Engineer: The target is an acyl-CoA thioesterase from Bacteroidota.

Target sequence: MKELNSIRPKKTLSHVFETEVKFSEADPLGIVWHGHFIRYFEDGREAFGQKYGLKYLDFYRQNIVVPIIKINCDYKRILRYGHRVRLETVYHDCAAAKLLFDYNVFDAHTEELVASGKSTQVFMDRESMELMLTMPQFMIDWKSKWLQK

Starting minibinder: GNKELIEAFIAALKEYSPYYKKQFEAGIDDQEEYIKELAKKYGLDYEAASLLFDRLEMAVLFNLRYKSGGLTLDEIFEKSLNQVINFAKKLQ

Analyst: Every structure and binding outcome here is predicted, not measured.

Engineer: True or false: F9R/F62D/K67V weakens predicted binding relative to the start.

Analyst: True, by a lot, and no reliable pose emerges. Originally, binder F62 rests against target V122, M124 and L131, and binder K67 hydrogen-bonds to target M129's backbone. Charged aspartate probably suits that greasy patch poorly, though three swaps change together.

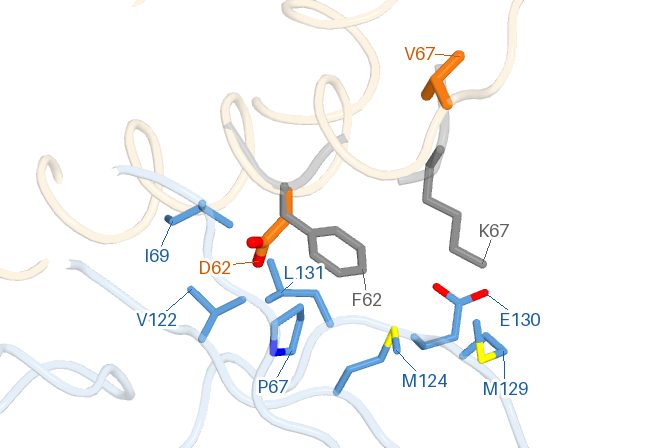
F62D/K67V overlaid on the earlier pose near target V122, M124, M129 and L131, with old side chains gray, new ones orange and target residues blue. Each close-up shows one of several predicted models, with close polar atoms joined by dashes; the text follows the consensus of the predictions, so the two can differ.

Engineer: Is E47D/L51Y a gain or a loss for binding?

Analyst: A predicted loss. Binder L51 touches target A95 and A96; the bulkier tyrosine keeps only A95, and the pose shifts. Binder position 47 loses its faint contact with target S6 and I7.

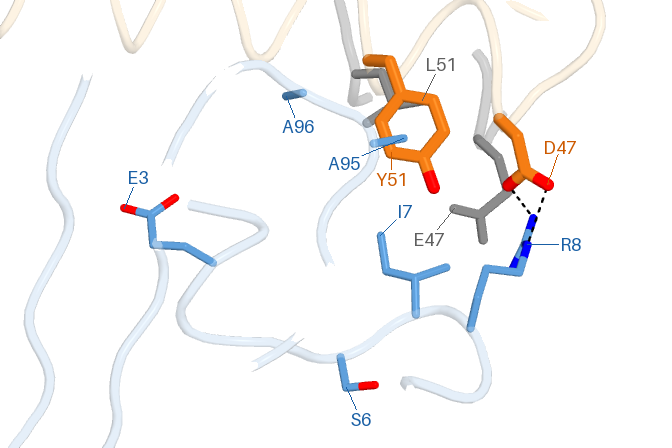
E47D/L51Y near target S6, I7, A95 and A96.

Engineer: How does L51V/F87I/L91K affect the bound state?

Analyst: It is predicted to be destabilised. The binder's smaller V51 and I87 keep their partners, but the pose moves and binder R65 loses its hydrogen bond to target I68's backbone. No single swap can be blamed.

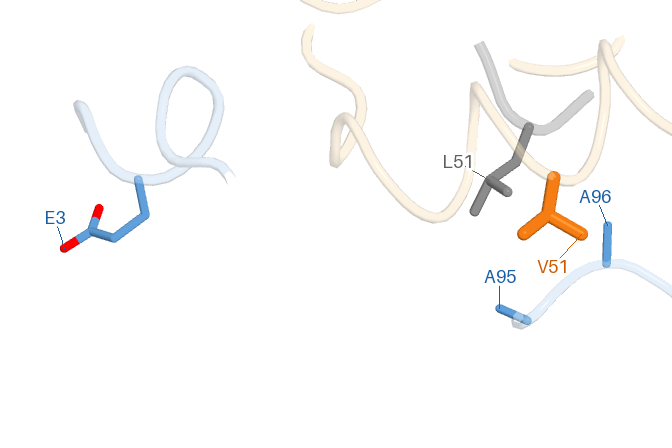
L51V near target E3, A95 and A96.

Engineer: True or false: M58I/L61Q weakens predicted binding relative to the start.

Analyst: False; predicted binding improves, and both swaps carry forward into the best design so far. Binder position 58 trades target A97 and K98 for I69, keeping V122, while binder Q61 touches target I69 as leucine did. Compact, branched isoleucine may fit this hydrophobic surface better, but glutamine could also contribute.

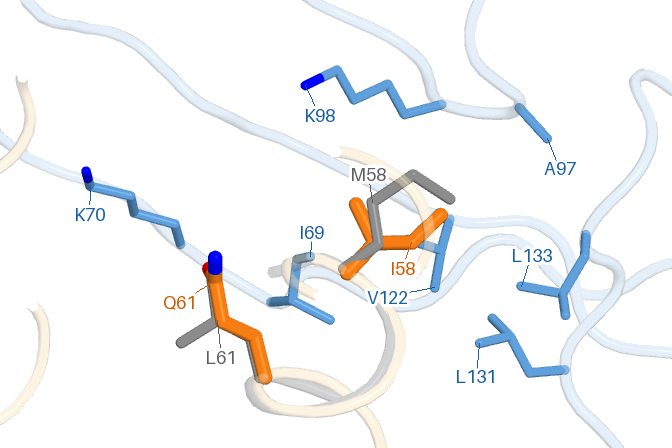
M58I/L61Q near target I69, A97, K98 and V122.

Engineer: Does E47K/F62Y/L91M help or hurt binding?

Analyst: It is expected to hurt, compared with the best design so far. Binder Y62 still meets target M124 and L131, but binder positions 47 and 91 let go of target I7 and L4. Binder R55 also loses its salt bridge to target E3, so the added hydroxyl need not be the cause.

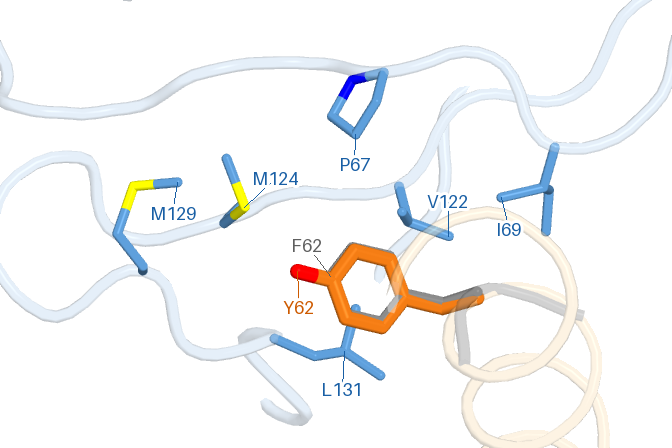
F62Y near target M124 and L131.

Engineer: What does Q61V/K67I/L91R do to the bound state?

Analyst: It greatly destabilises the modelled complex. Binder V61 still touches target I69, but position 67 loses its hydrogen bond to target M129's backbone, and position 91 leaves target L4. The pose shifts, perhaps because those anchors are gone.

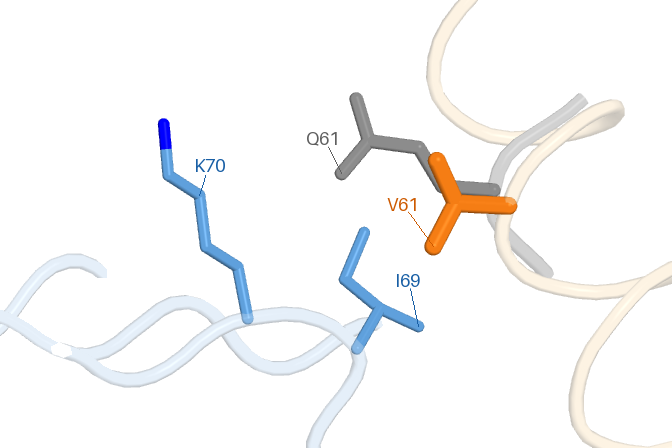
Q61V near target I69 and K70.

Engineer: True or false: with L51V/R65K, predicted binding falls below the best design so far.

Analyst: True. Binder K65 preserves the hydrogen bond to target I68's backbone, but binder V51 keeps only target A96, dropping E3 and A95. Valine may lack the necessary reach.

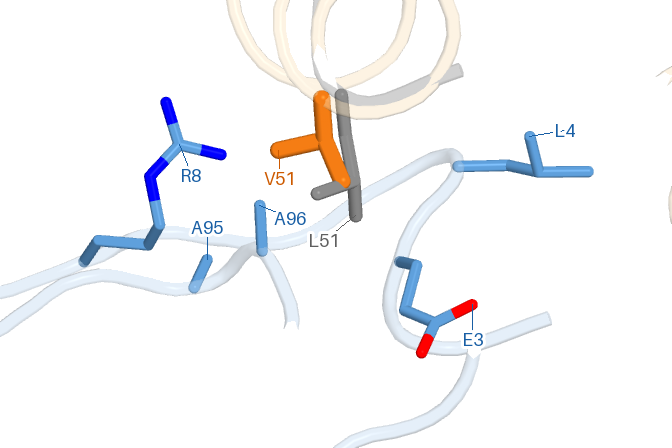
L51V near target E3, A95 and A96.

Engineer: Is L51M/F62N a gain or a loss?

Analyst: A large predicted loss, with no dependable pose from which to read contacts. Small, polar asparagine probably cannot replace the binder's F62 ring against target M124 and L131, although L51M may contribute.

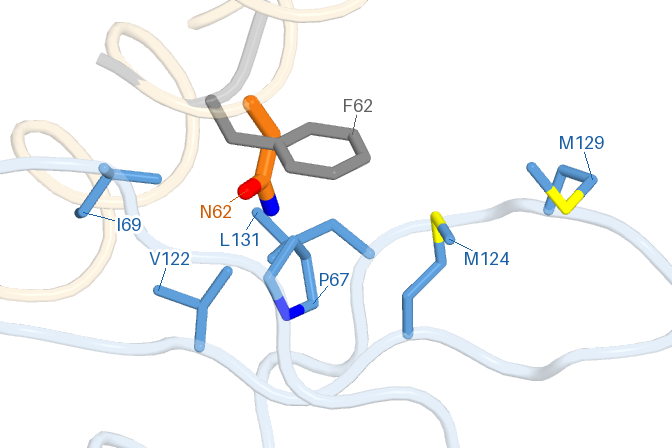
F62N overlaid on the earlier pose near target M124 and L131.

Engineer: How would you characterise the effect of L51R/I58Y on the bound state?

Analyst: The predicted complex is less stable. Binder R51 leaves target A96 but hydrogen-bonds to the backbone of target K2, E3 and N5. Binder Y58 leaves target I69, spreads across A96, A97, K98, L131 and L133, and bonds to A97's backbone. These richer contacts don't explain the decline.

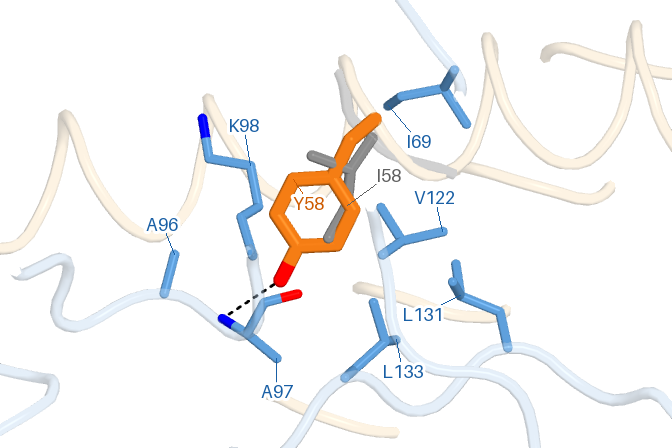
I58Y near target A96, A97, K98, V122, L131 and L133.

Engineer: True or false: F62M/Y66I lowers predicted affinity.

Analyst: True, sharply, and the binder's placement becomes uncertain. Beforehand, binder Y66 lies against target P67 and hydrogen-bonds to I68's backbone, while binder F62 covers target M124 and L131. Both replacements are hydrophobic, suggesting that ring shape matters at one or both positions.

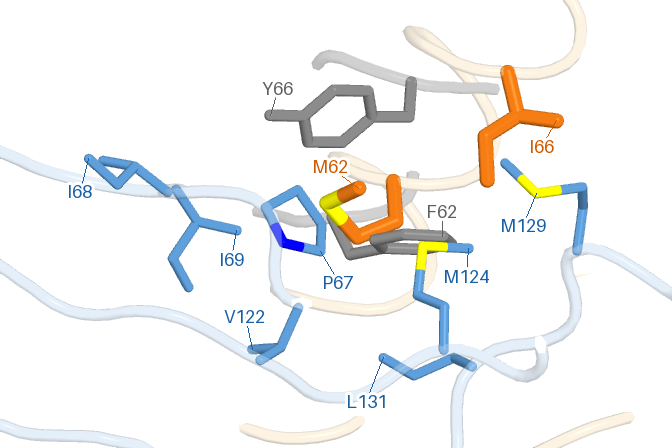
F62M/Y66I near target P67, I68, M124 and L131.

Engineer: Does binding gain or lose with R55G/Q83L?

Analyst: It loses, by prediction. Binder R55 forms a salt bridge with target E3 and a hydrogen bond to L133's backbone; glycine merely grazes L133 and may also loosen the binder's third helix. Binder position 83 stays marginal.

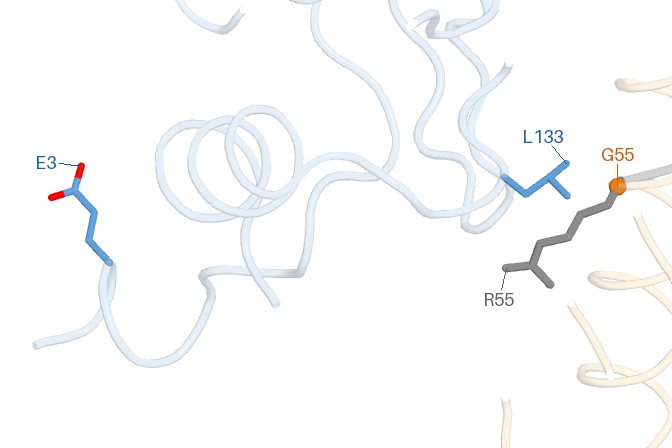
R55G near target E3 and L133.

Engineer: What happens to the bound state with E47M/L51H/D54E?

Analyst: It is computed to be destabilised. Binder M47 loses target I7, binder H51 retains only target A95, and binder E54, though still acidic, lacks aspartate's salt bridge to target K98. Any of these could matter.

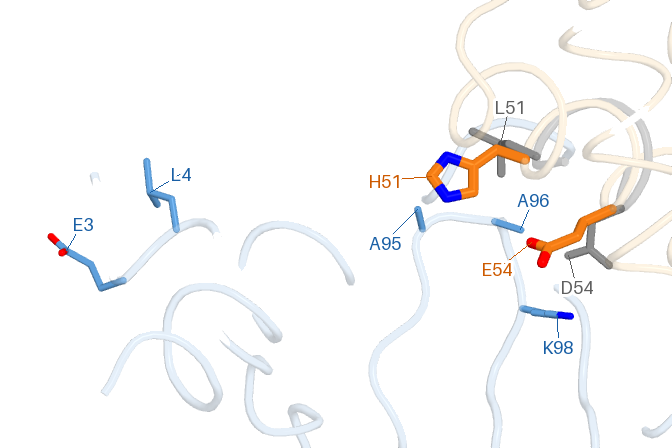
L51H/D54E near target A95, A96 and K98.

Engineer: True or false: F62L/Y66L is predicted to bind less well than the best design so far.

Analyst: True, far less well, with no trustworthy pose. Leucines are greasy but probably cannot reproduce the rings' broad contact with target M124, L131 and P67. The two swaps' effects remain inseparable.

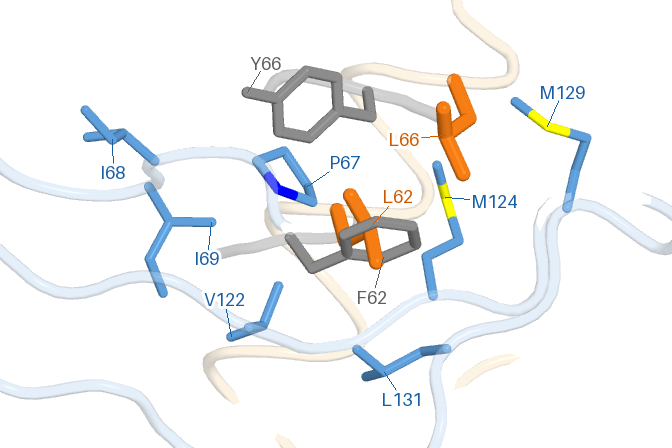
F62L/Y66L near target P67, I68, M124 and L131.

Engineer: Would you call F62K/V84I a gain or a loss?

Analyst: A heavy predicted loss, leaving the pose unresolved. Binder V84 only brushes target L133 beforehand, so the likelier cause is a charged lysine replacing the ring against target M124 and L131.

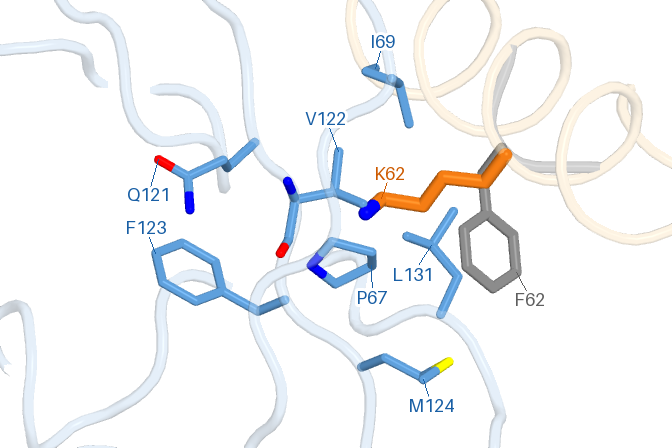
F62K overlaid on the earlier pose near target V122, M124 and L131.

Engineer: How does the bound state respond to R55Y/F87M/L91M?

Analyst: It is strongly destabilised in the prediction. Binder Y55 and M87 still touch target L133, but arginine's hydrogen bond there and its salt bridge to target E3 disappear. Binder M91 also loses target L4. Packing alone seemingly cannot compensate.

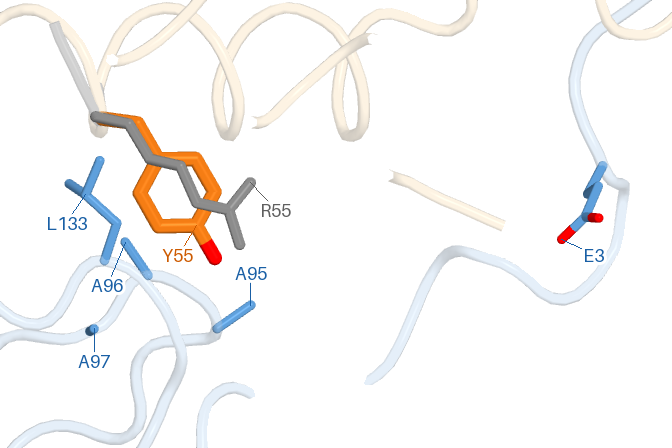
R55Y near target E3, A96 and L133.

Engineer: True or false: D29E/D54A/K67R lowers predicted affinity.

Analyst: False; predicted affinity rises, and all three swaps are kept. Binder E29 preserves the salt bridge to target K70, and binder R67 the hydrogen bond to target M129's backbone. Binder A54 gives up the salt bridge to target K98, while binder I58 trades target I69 for A97, K98 and L131. Alanine may let the helix settle closer, but no swap is isolated.

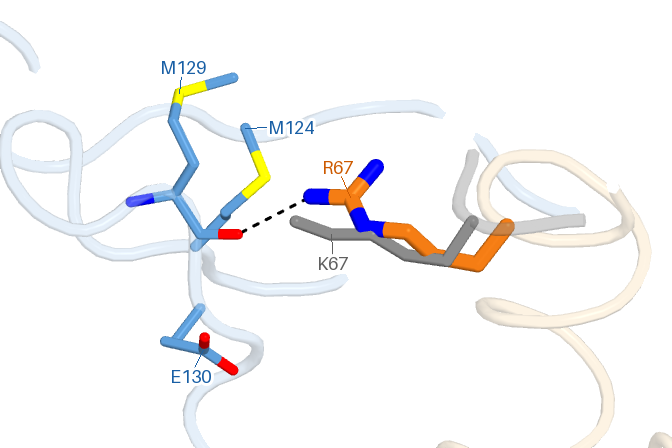
K67R near target M124, M129 and E130.

Engineer: Which design is best overall?

Analyst: The one carrying D29E/D54A/M58I/L61Q/K67R. It is predicted to bind far better than the start, with a confidently modelled interface.

Final sequence: GNKELIEAFIAALKEYSPYYKKQFEAGIEDQEEYIKELAKKYGLDYEAASLLFARLEIAVQFNLRYRSGGLTLDEIFEKSLNQVINFAKKLQ

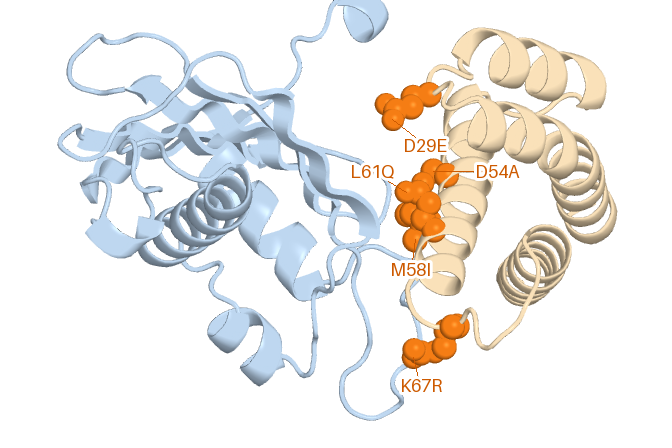
The whole final complex, with the target pale blue, the binder pale orange and side chains that differ from the start as orange spheres.

Engineer: What does this target want from a binder?

Analyst: The predictions favor a hydrophobic centre on the binder's third helix: phenylalanine at 62 against target M124 and L131, isoleucine at 58 against target V122 and its neighbours, and leucine at 51 against target A96. Binder Q61, Y66 and F87 extend the packing to target I69, P67 and L133, respectively.

Around that centre, they favor hydrogen bonds to the target's backbone, from binder R55 to L133, binder R65 and Y66 to I68, and binder R67 to M129. An acidic residue at binder 29 pairs with target K70, whereas the salt bridge from binder 54 appears dispensable.

Because the swaps come in groups, individual preferences are inferences. Still, the predictions argue most consistently against removing the ring at binder 62, even for another hydrophobic side chain. They also disfavor designs that replace binder L51 or R55, or give up the hydrogen bond at binder 67.